# Fitting a nanobody to a helix and strand of mercuric reductase

A surface that mixes charged, polar and nonpolar groups poses a chemical problem: a binder must cover the greasy parts without stripping water from polar groups that it cannot pair. The target here, a sequence from the mercuric reductase of Actinomycetes, presents such a surface along a helix and a neighboring strand. The binder is a nanobody, and each variant of it is compared with the running best, the top-ranked design up to that point. All structures and effects described here are computed predictions, with no experiment to confirm them.

Target sequence: MSTTVKVNGMTCNHCVAHVTEELMELPGVDAVDVTLDPKGTSEVRVTTSAEVSDEALRGAVDEAGNYSVVEIVRS

Starting nanobody: EVQLVESGGGVVQPGGSLRLSCAASGFTLGDNNLYWYRQAAGIERELIARIDPEGRTGYVDSVKGRFTISRDNSENTMYLQMNSLRAEDTGLYYCAALVNPPRTGIYSWYWGQGTLVTVSS

Folding the sequences together gives this model.
């Protein structure tokens, strides 16, 4: 399964590391890829083997730092 | 192409030591965030150690004082020195890296295939 979390406020590779580390800690997450847009909305693609709720995704991003989840897109 | 290959796993008695290696290719290991994970049978994998590009390290409580993550940038290889091994350390050990390969422009986690560590009395 694939879910894209669209996130504002990610500006550098340290931001990417923090966000992906928190997402990788969630049960059922197999992979995380990030297309970083430091001046806009970054795309965080989460590949899962089990269902991961919107609340869990938002919580992981919130734990990583001062970022804003602007959209979650399921495919 | 980015690859990570672990080695050094084996069977040891409790209290013994092992050193795991993670050879990297396709990227410069020292410029990236690097990780060791382990997975016991029937359990989700767990992060046990990390090292960042600046050389700062972090460990989970269960391995602090016993395990040491390090890297050798000239050999493009990361290590995990495991001392005072316990039965609960048994599992499949994976290295991982967060890499932005030049041709993709995308940050991804890359994983090795794992090396088995068995601590048996």
């Amino acid at each position: 399964m694939s879910t894209t979390v669209k996130v504002n406020g990610m500006t550098c590779n340290h931001c990417v590391a923090h966000v992906t580390e928190e997402l990788m800690e969630l049960p059922g997450v197999d992979a995380v890829d990030v297309t970083l847009d430091p001046k806009g909305t970054s795309e965080v693609r989460v590949t899962t083997s089990a269902e991961v709720s919107d609340e869990a995704l938002r919580g992981a991003v919130d734990e990583a730092g001062n970022y804003s989840v602007v959209e979650i897109v399921r495919s | 192409e980015v690859q990570l290959v672990e080695s050094g796993g084996g069977v040891v008695q409790p209290g013994g030591s092992l050193r795991l290696s993670c050879a990297a290719s396709g990227f410069t290991l020292g410029d990236n965030n690097l990780y060791w994970y382990r997975q016991a049978a029937g359990i989700e994998r767990e992060l046990i150690a990390r090292i960042d590009p600046e050389g700062r390290t972090g460990y989970v409580d269960s391995v602090k004082g016993r395990f040491t993550i390090s890297r050798d940038n000239s050999e493009n290889t990361m290590y995990l020195q495991m001392n005072s091994l316990r039965a609960e350390d048994t599992g499949l050990y994976y290295c991982a890296a967060l890499v932005n390969p030049p041709r993709t422009g995308i940050y991804s986690w890359y994983w090795g295939q794992g090396t088995l560590v068995t601590v048996s009395s």

Residues are numbered sequentially along each chain, not by an antibody scheme. Every change is made in the nanobody, whose binding loops are called CDR1, CDR2 and CDR3.

## The middle of the target helix

The first variant carries Y35R in CDR1 and is expected to reduce affinity greatly. In the starting design, binder Tyr35 lies against target Glu21 and forms a hydrogen bond with it. Arginine might seem a natural partner for a glutamate, yet the variant has no reliable predicted placement on the target. A plausible reading is that the rigid ring supplies both packing and a well-aimed hydroxyl, which a flexible charged chain cannot replace.

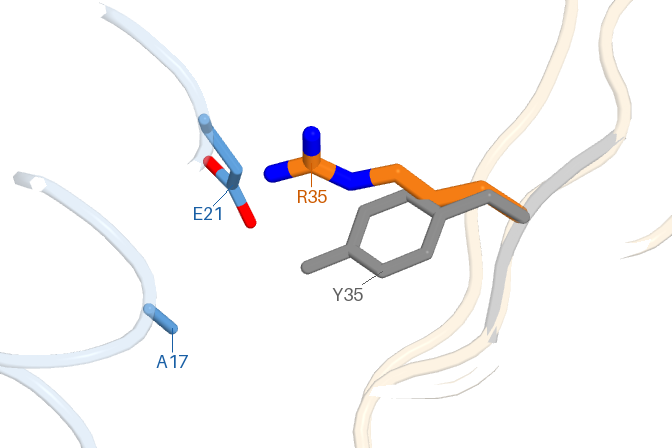
Y35R is overlaid on the earlier design's pose near target Ala17 and Glu21, with the old side chain in gray, the new one in orange and target residues in blue. Throughout, dashed lines are the polar contacts of just the one model drawn; the discussion ignores those that don't recur across predictions.

L98K, in CDR3, is also expected to reduce affinity by a wide margin. Binder Leu98 rests on target Val16 and Ala17, a small nonpolar patch on the helix. With lysine the pose becomes uncertain, so no new contacts can be assigned. Burying a charge against hydrocarbon means giving up water with nothing in return, which is the likely cost here.

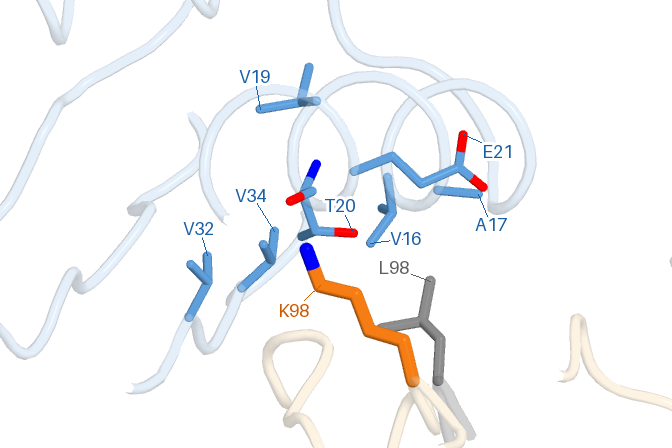
L98K is overlaid on the earlier pose, among target residues that include Val16, Ala17, Thr20 and Val34.

## Where the helix meets the strand

With Y107I, further along CDR3, the expected result is a large reduction in affinity. Binder Tyr107 spans target Asn13 and Val16 on the helix and Leu36 just past the strand, while its backbone forms a hydrogen bond with the backbone of target Val34. The isoleucine variant cannot be placed with confidence. Isoleucine is hydrophobic, but it is shorter and branches close to the backbone, so it probably cannot cover the same surface.

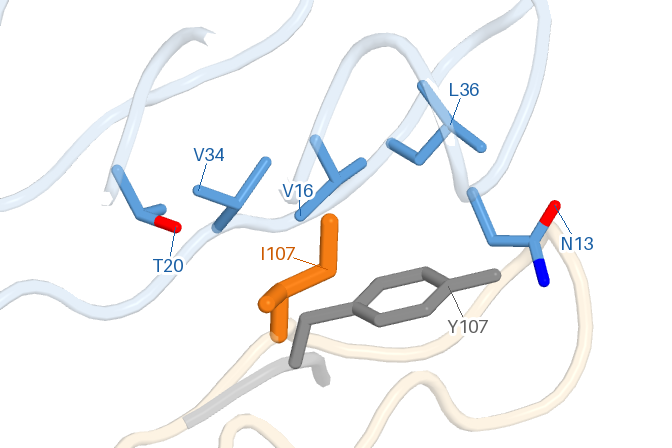
Y107I is superimposed on the earlier pose beside target Asn13, Val16, Thr20, Val34 and Leu36.

Placing lysine at the same position, Y107K, is expected to reduce affinity sharply. Lysine has the reach that isoleucine lacks, but it offers no flat face to target Val16 and Leu36, and it brings a charge toward them. No dependable pose emerges, which suggests that length alone is no substitute for the tyrosine ring.

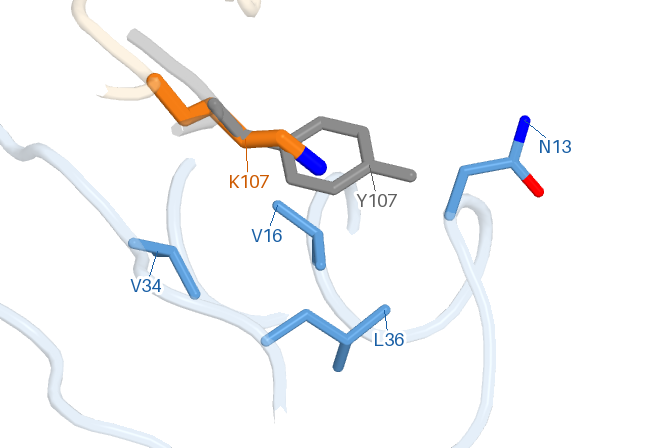
Y107K is laid onto the earlier pose with target Asn13, Val16, Val34 and Leu36.

For Y107L, too, a steep reduction in affinity is expected. Leucine has neither the charge of lysine nor the early branch of isoleucine, yet it gives no trustworthy arrangement to replace the tyrosine's contacts. Each of these replacements could in principle keep the backbone hydrogen bond to target Val34. Their shared loss therefore points to the side chain: its aromatic ring, its hydroxyl or both.

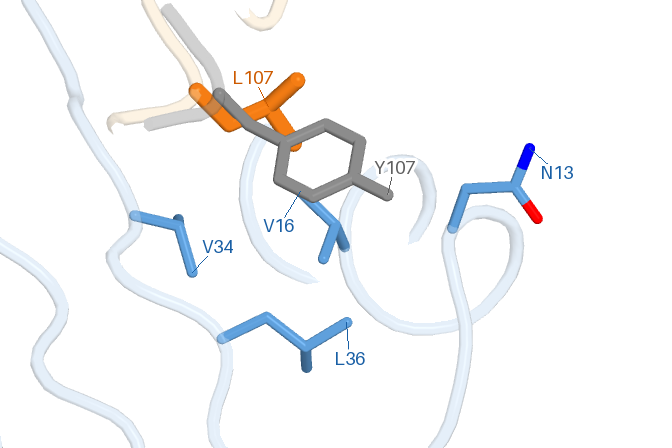
Y107L appears on the earlier pose next to target Asn13, Val16, Val34 and Leu36.

## Polar side chains across the site

The CDR2 change E54T is expected to reduce affinity. Binder Glu54 only grazes target His14, but with threonine the placement of the nanobody becomes doubtful. So faint a contact does not readily explain the result, although the loss of reach or negative charge near the histidine may contribute.

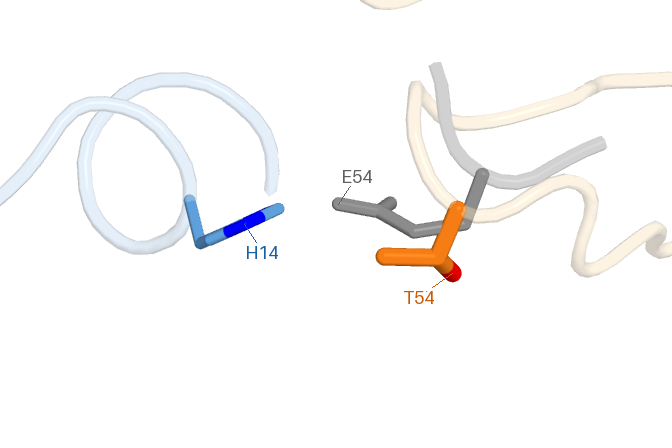
E54T is shown with target His14.

S108V, in CDR3, likewise brings an expected reduction in affinity. Binder Ser108 forms a hydrogen bond with target Asp33 on the strand, whereas the valine variant has no well-defined pose. Valine lacks a hydroxyl and adds nonpolar bulk, so it is probably a poor neighbor for a carboxylate.

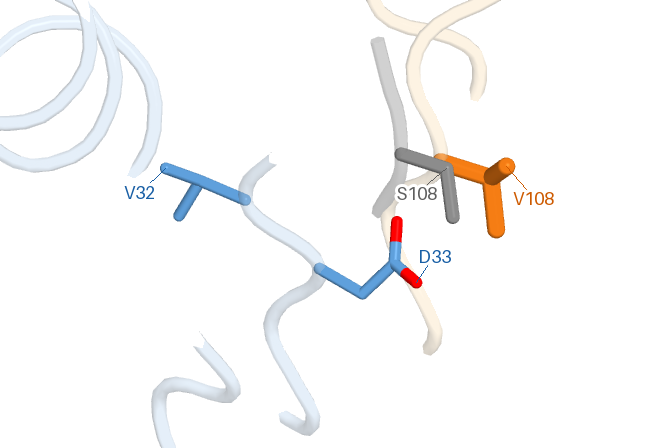
S108V is shown beside target Val32 and Asp33.

Back in CDR1, Y35H is expected to reduce affinity severely. Histidine is aromatic and can form hydrogen bonds, but no convincing pose shows it taking over the tyrosine's hold on target Glu21. Its smaller ring may simply fall short. Together with the arginine result, this suggests that the position depends on the particular length and shape of tyrosine. The starting design is still the running best.

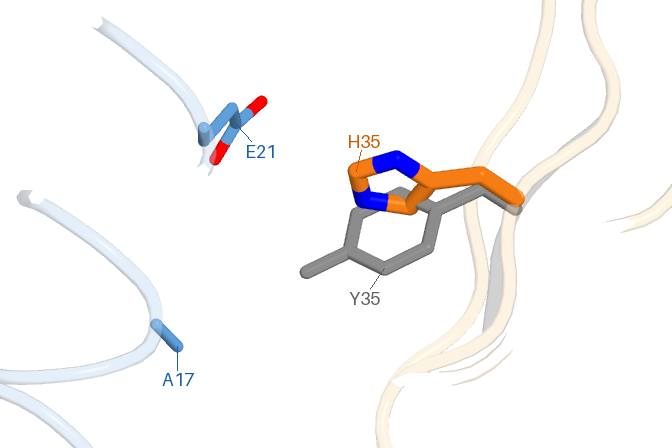
Y35H is drawn with target Ala17 and Glu21.

## Along the CDR3 loop

W109L is expected to enhance affinity greatly, and this variant becomes the running best. Binder Trp109 forms a hydrogen bond with target Thr20 and presses against Thr20, Glu21 and Met24. Leucine keeps the packing on Thr20 and Met24 while giving up the hydrogen bond and the Glu21 contact. Nearby, binder Ile106 now settles against target Asp33.

One inference is that tryptophan is too bulky here and that the smaller side chain lets the loop sit more comfortably along the strand. A residue can be rich in contacts and still be an imperfect fit.

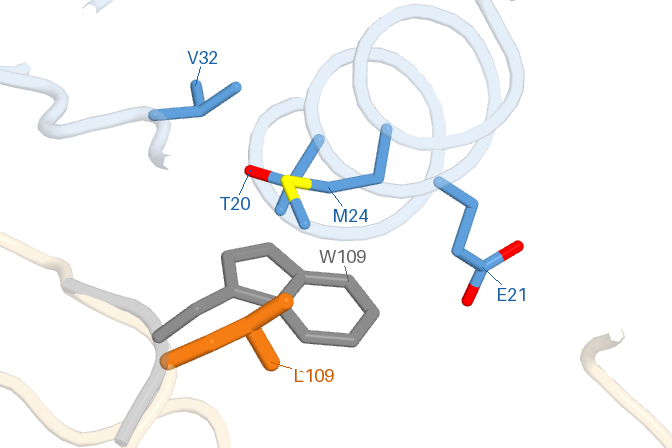
W109L is shown among target Thr20, Glu21, Met24 and Val32.

Adding P101D to that design is expected to enhance affinity further, so it is carried forward with Leu109. Neither proline nor aspartate at this CDR3 position keeps a steady contact with the target, but binder Tyr107 gains a hydrogen bond to target Asn13. The effect appears indirect. Proline restricts the backbone, and replacing it may let the loop adjust, though the added charge could also play a part.

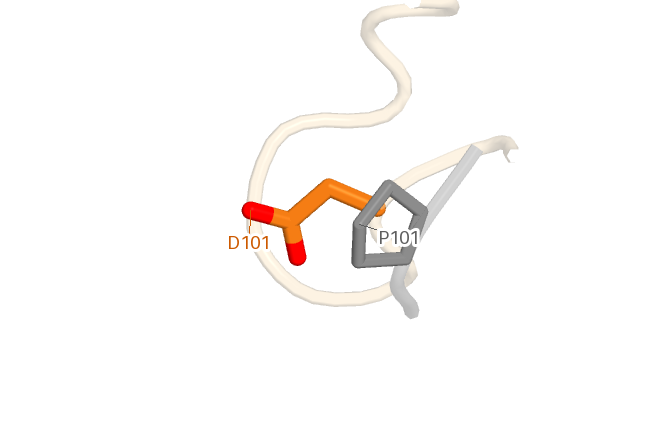
P101D is shown with no target residue close enough to be drawn.

## The exposed face of the helix

In CDR2, R50W is expected to reduce affinity greatly. Binder Arg50 lies against target Glu21 in the running best, and in the starting design the pair also forms a salt bridge. Tryptophan leaves the complex without a reliable pose. It removes a positive charge beside the glutamate and puts a broad, rigid ring in place of a flexible chain, and either could account for the loss.

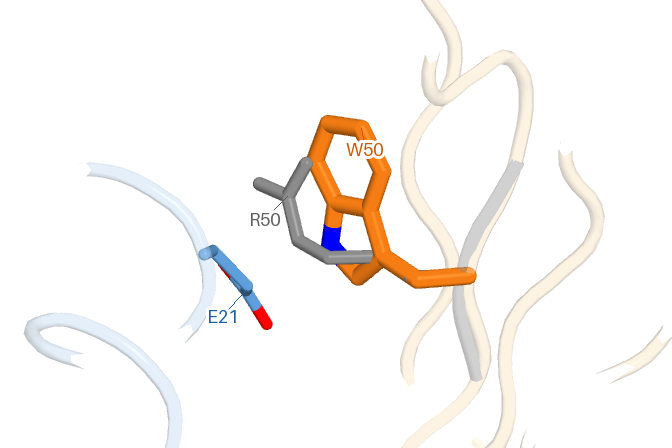
R50W is overlaid on the earlier pose beside target Glu21.

A large reduction in affinity is also expected from Y107Q. In the running best, binder Tyr107 has its hydrogen bond to target Asn13 as well as its original packing and its backbone link to target Val34. Glutamine could in principle pair with an asparagine, but its variant cannot be positioned with any certainty. Polar character without the ring seems to serve no better than aliphatic bulk does.

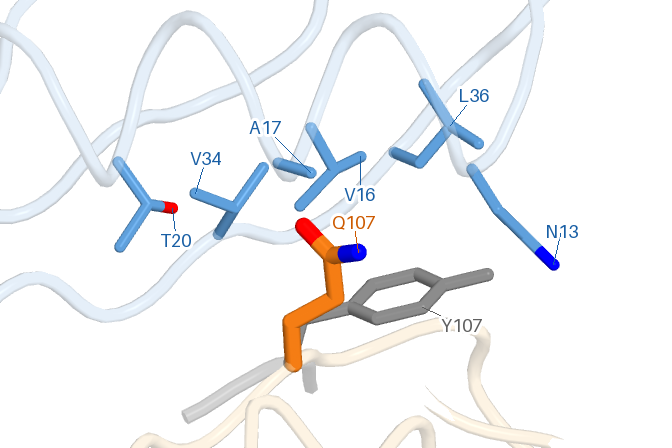
Y107Q is laid onto the earlier pose, with target residues that include Asn13, Val16, Val34 and Leu36.

The CDR1 change N33F is expected to enhance affinity, and it joins Leu109 and Asp101 in the running best. Binder Asn33 touches only target Ala17, while phenylalanine keeps that contact and extends over target Asn13 and His14. The tiny side chain of alanine probably leaves room for a flat ring to lie along the helix. Binder Tyr107 loses its hydrogen bond to target Asn13, a loss that the broader packing apparently outweighs.

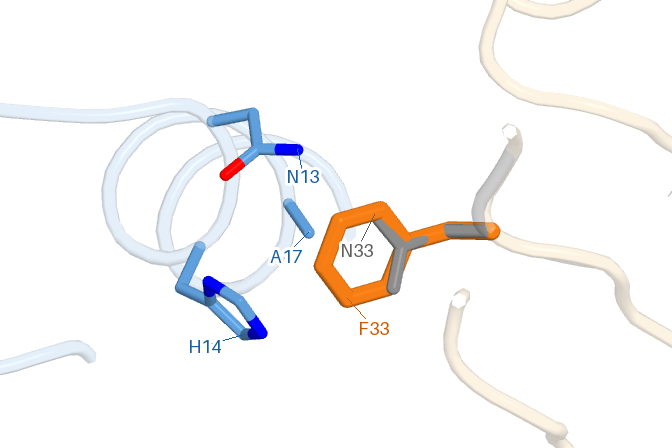
N33F is shown with target Asn13, His14 and Ala17.

Enlarging that ring through F33W is expected to reduce affinity, so phenylalanine stays. Tryptophan meets the same target residues, Asn13, His14 and Ala17, and the contacts alone do not explain the difference. Phenylalanine may be near the best size, covering more than asparagine while fitting more easily than tryptophan.

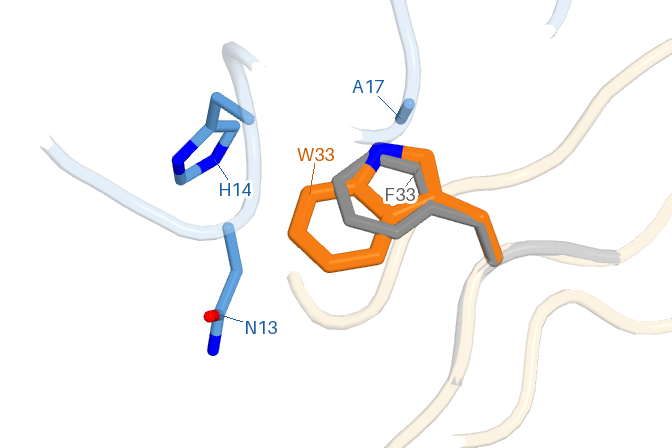
F33W is drawn beside target Asn13, His14 and Ala17.

With L98D in CDR3, affinity is expected to be heavily reduced. The packing of binder Leu98 on target Val16 and Ala17 gives way to an uncertain pose, as it does with lysine. Since charges of both signs fare badly, the likely problem is the exchange of a nonpolar contact for a group that needs water.

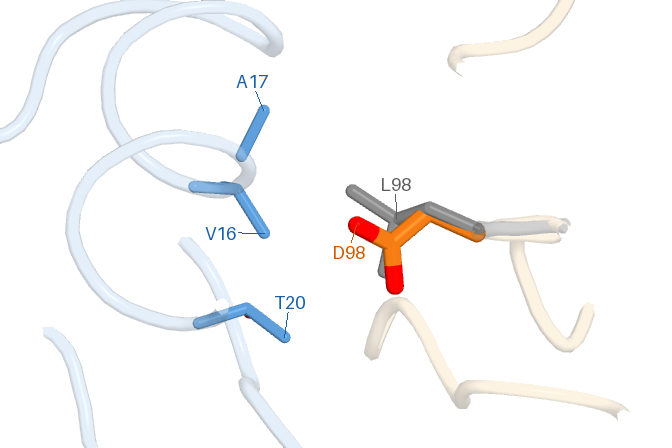
L98D is superimposed on the earlier pose near target Val16, Ala17 and Thr20.

## The start of CDR1

L29V is expected to leave affinity about the same, and the running best keeps its leucine. Neither binder Leu29 nor the valine replacing it makes a lasting contact with the target. Trading one aliphatic side chain for a smaller one here presumably leaves the contacting part of the loop undisturbed.

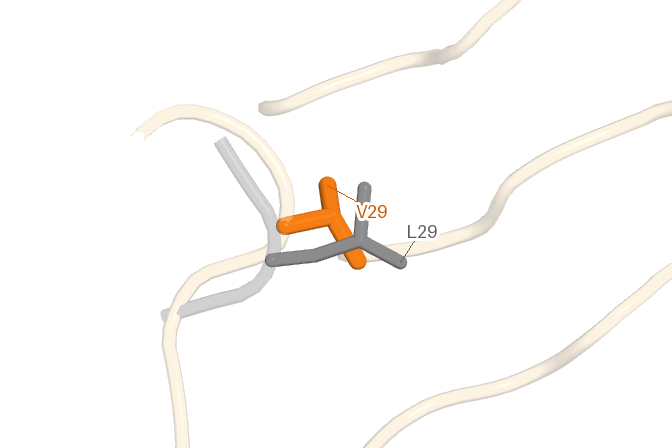
L29V is shown without target residues, as none lies near enough to be drawn.

Next door, T28A has no appreciable expected effect on affinity and is not carried forward. Binder position 28 has no consistent target partner as either threonine or alanine. Losing a hydroxyl seems to cost little here, in contrast to binder position 108, where the serine has a partner across the interface.

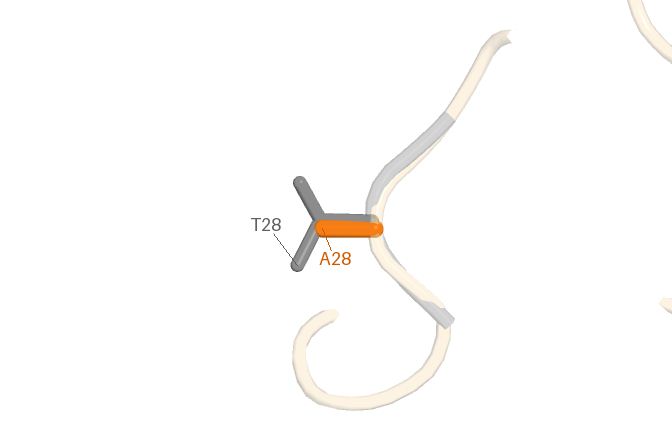
T28A is shown with no target residue within drawing range.

## The interface as a whole

The best design overall combines W109L, P101D and N33F. Together these changes are expected to enhance affinity greatly over the start, and the interface is predicted with confidence.

Final nanobody: EVQLVESGGGVVQPGGSLRLSCAASGFTLGDNFLYWYRQAAGIERELIARIDPEGRTGYVDSVKGRFTISRDNSENTMYLQMNSLRAEDTGLYYCAALVNDPRTGIYSLYWGQGTLVTVSS

In the modelled complex, binder Arg50 forms its salt bridge with target Glu21, and binder Glu54 makes a hydrogen bond to target His14. The nanobody framework also takes part, with Arg45 bonding to the backbone of target Val29 and Trp111 resting on target Met24. No variant tests either framework position.

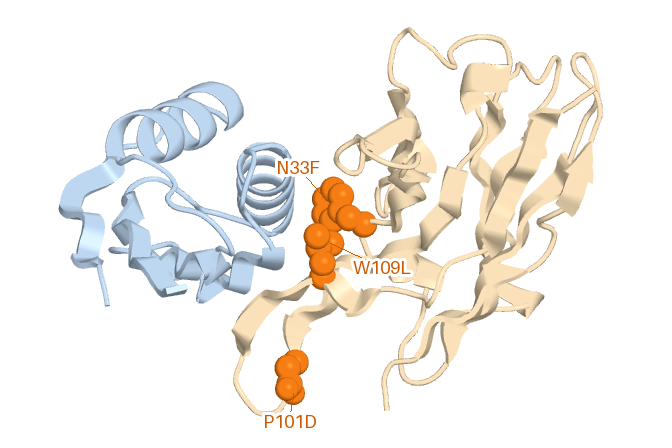
The whole final complex is shown with the target in pale blue, the binder in pale orange and the side chains that differ from the start as orange spheres.

Against this target, the predictions favor nonpolar side chains of well-matched size along the helix. Binder position 33 does best with phenylalanine over target Asn13, His14 and Ala17. Leucine suits both position 98, against target Val16 and Ala17, and position 109, against target Thr20 and Met24. Binder Tyr107 links the helix to the strand and is strongly preferred to every aliphatic, polar or charged replacement tried.

Around that packing, the predictions favor specific polar partners: binder Tyr35 and Arg50 for target Glu21, binder Ser108 for target Asp33 and, for less clear reasons, binder Glu54 near target His14. Aspartate is preferred to proline at binder position 101 despite making no steady contact, while positions 28 and 29 tolerate the modest changes tried. The choices predicted to weaken binding, and so the ones to avoid, are a charge at position 98, the loss of either interface tyrosine, the removal of those polar partners, and tryptophan at position 33 or 109, where a somewhat smaller hydrophobic side chain appears to fit better.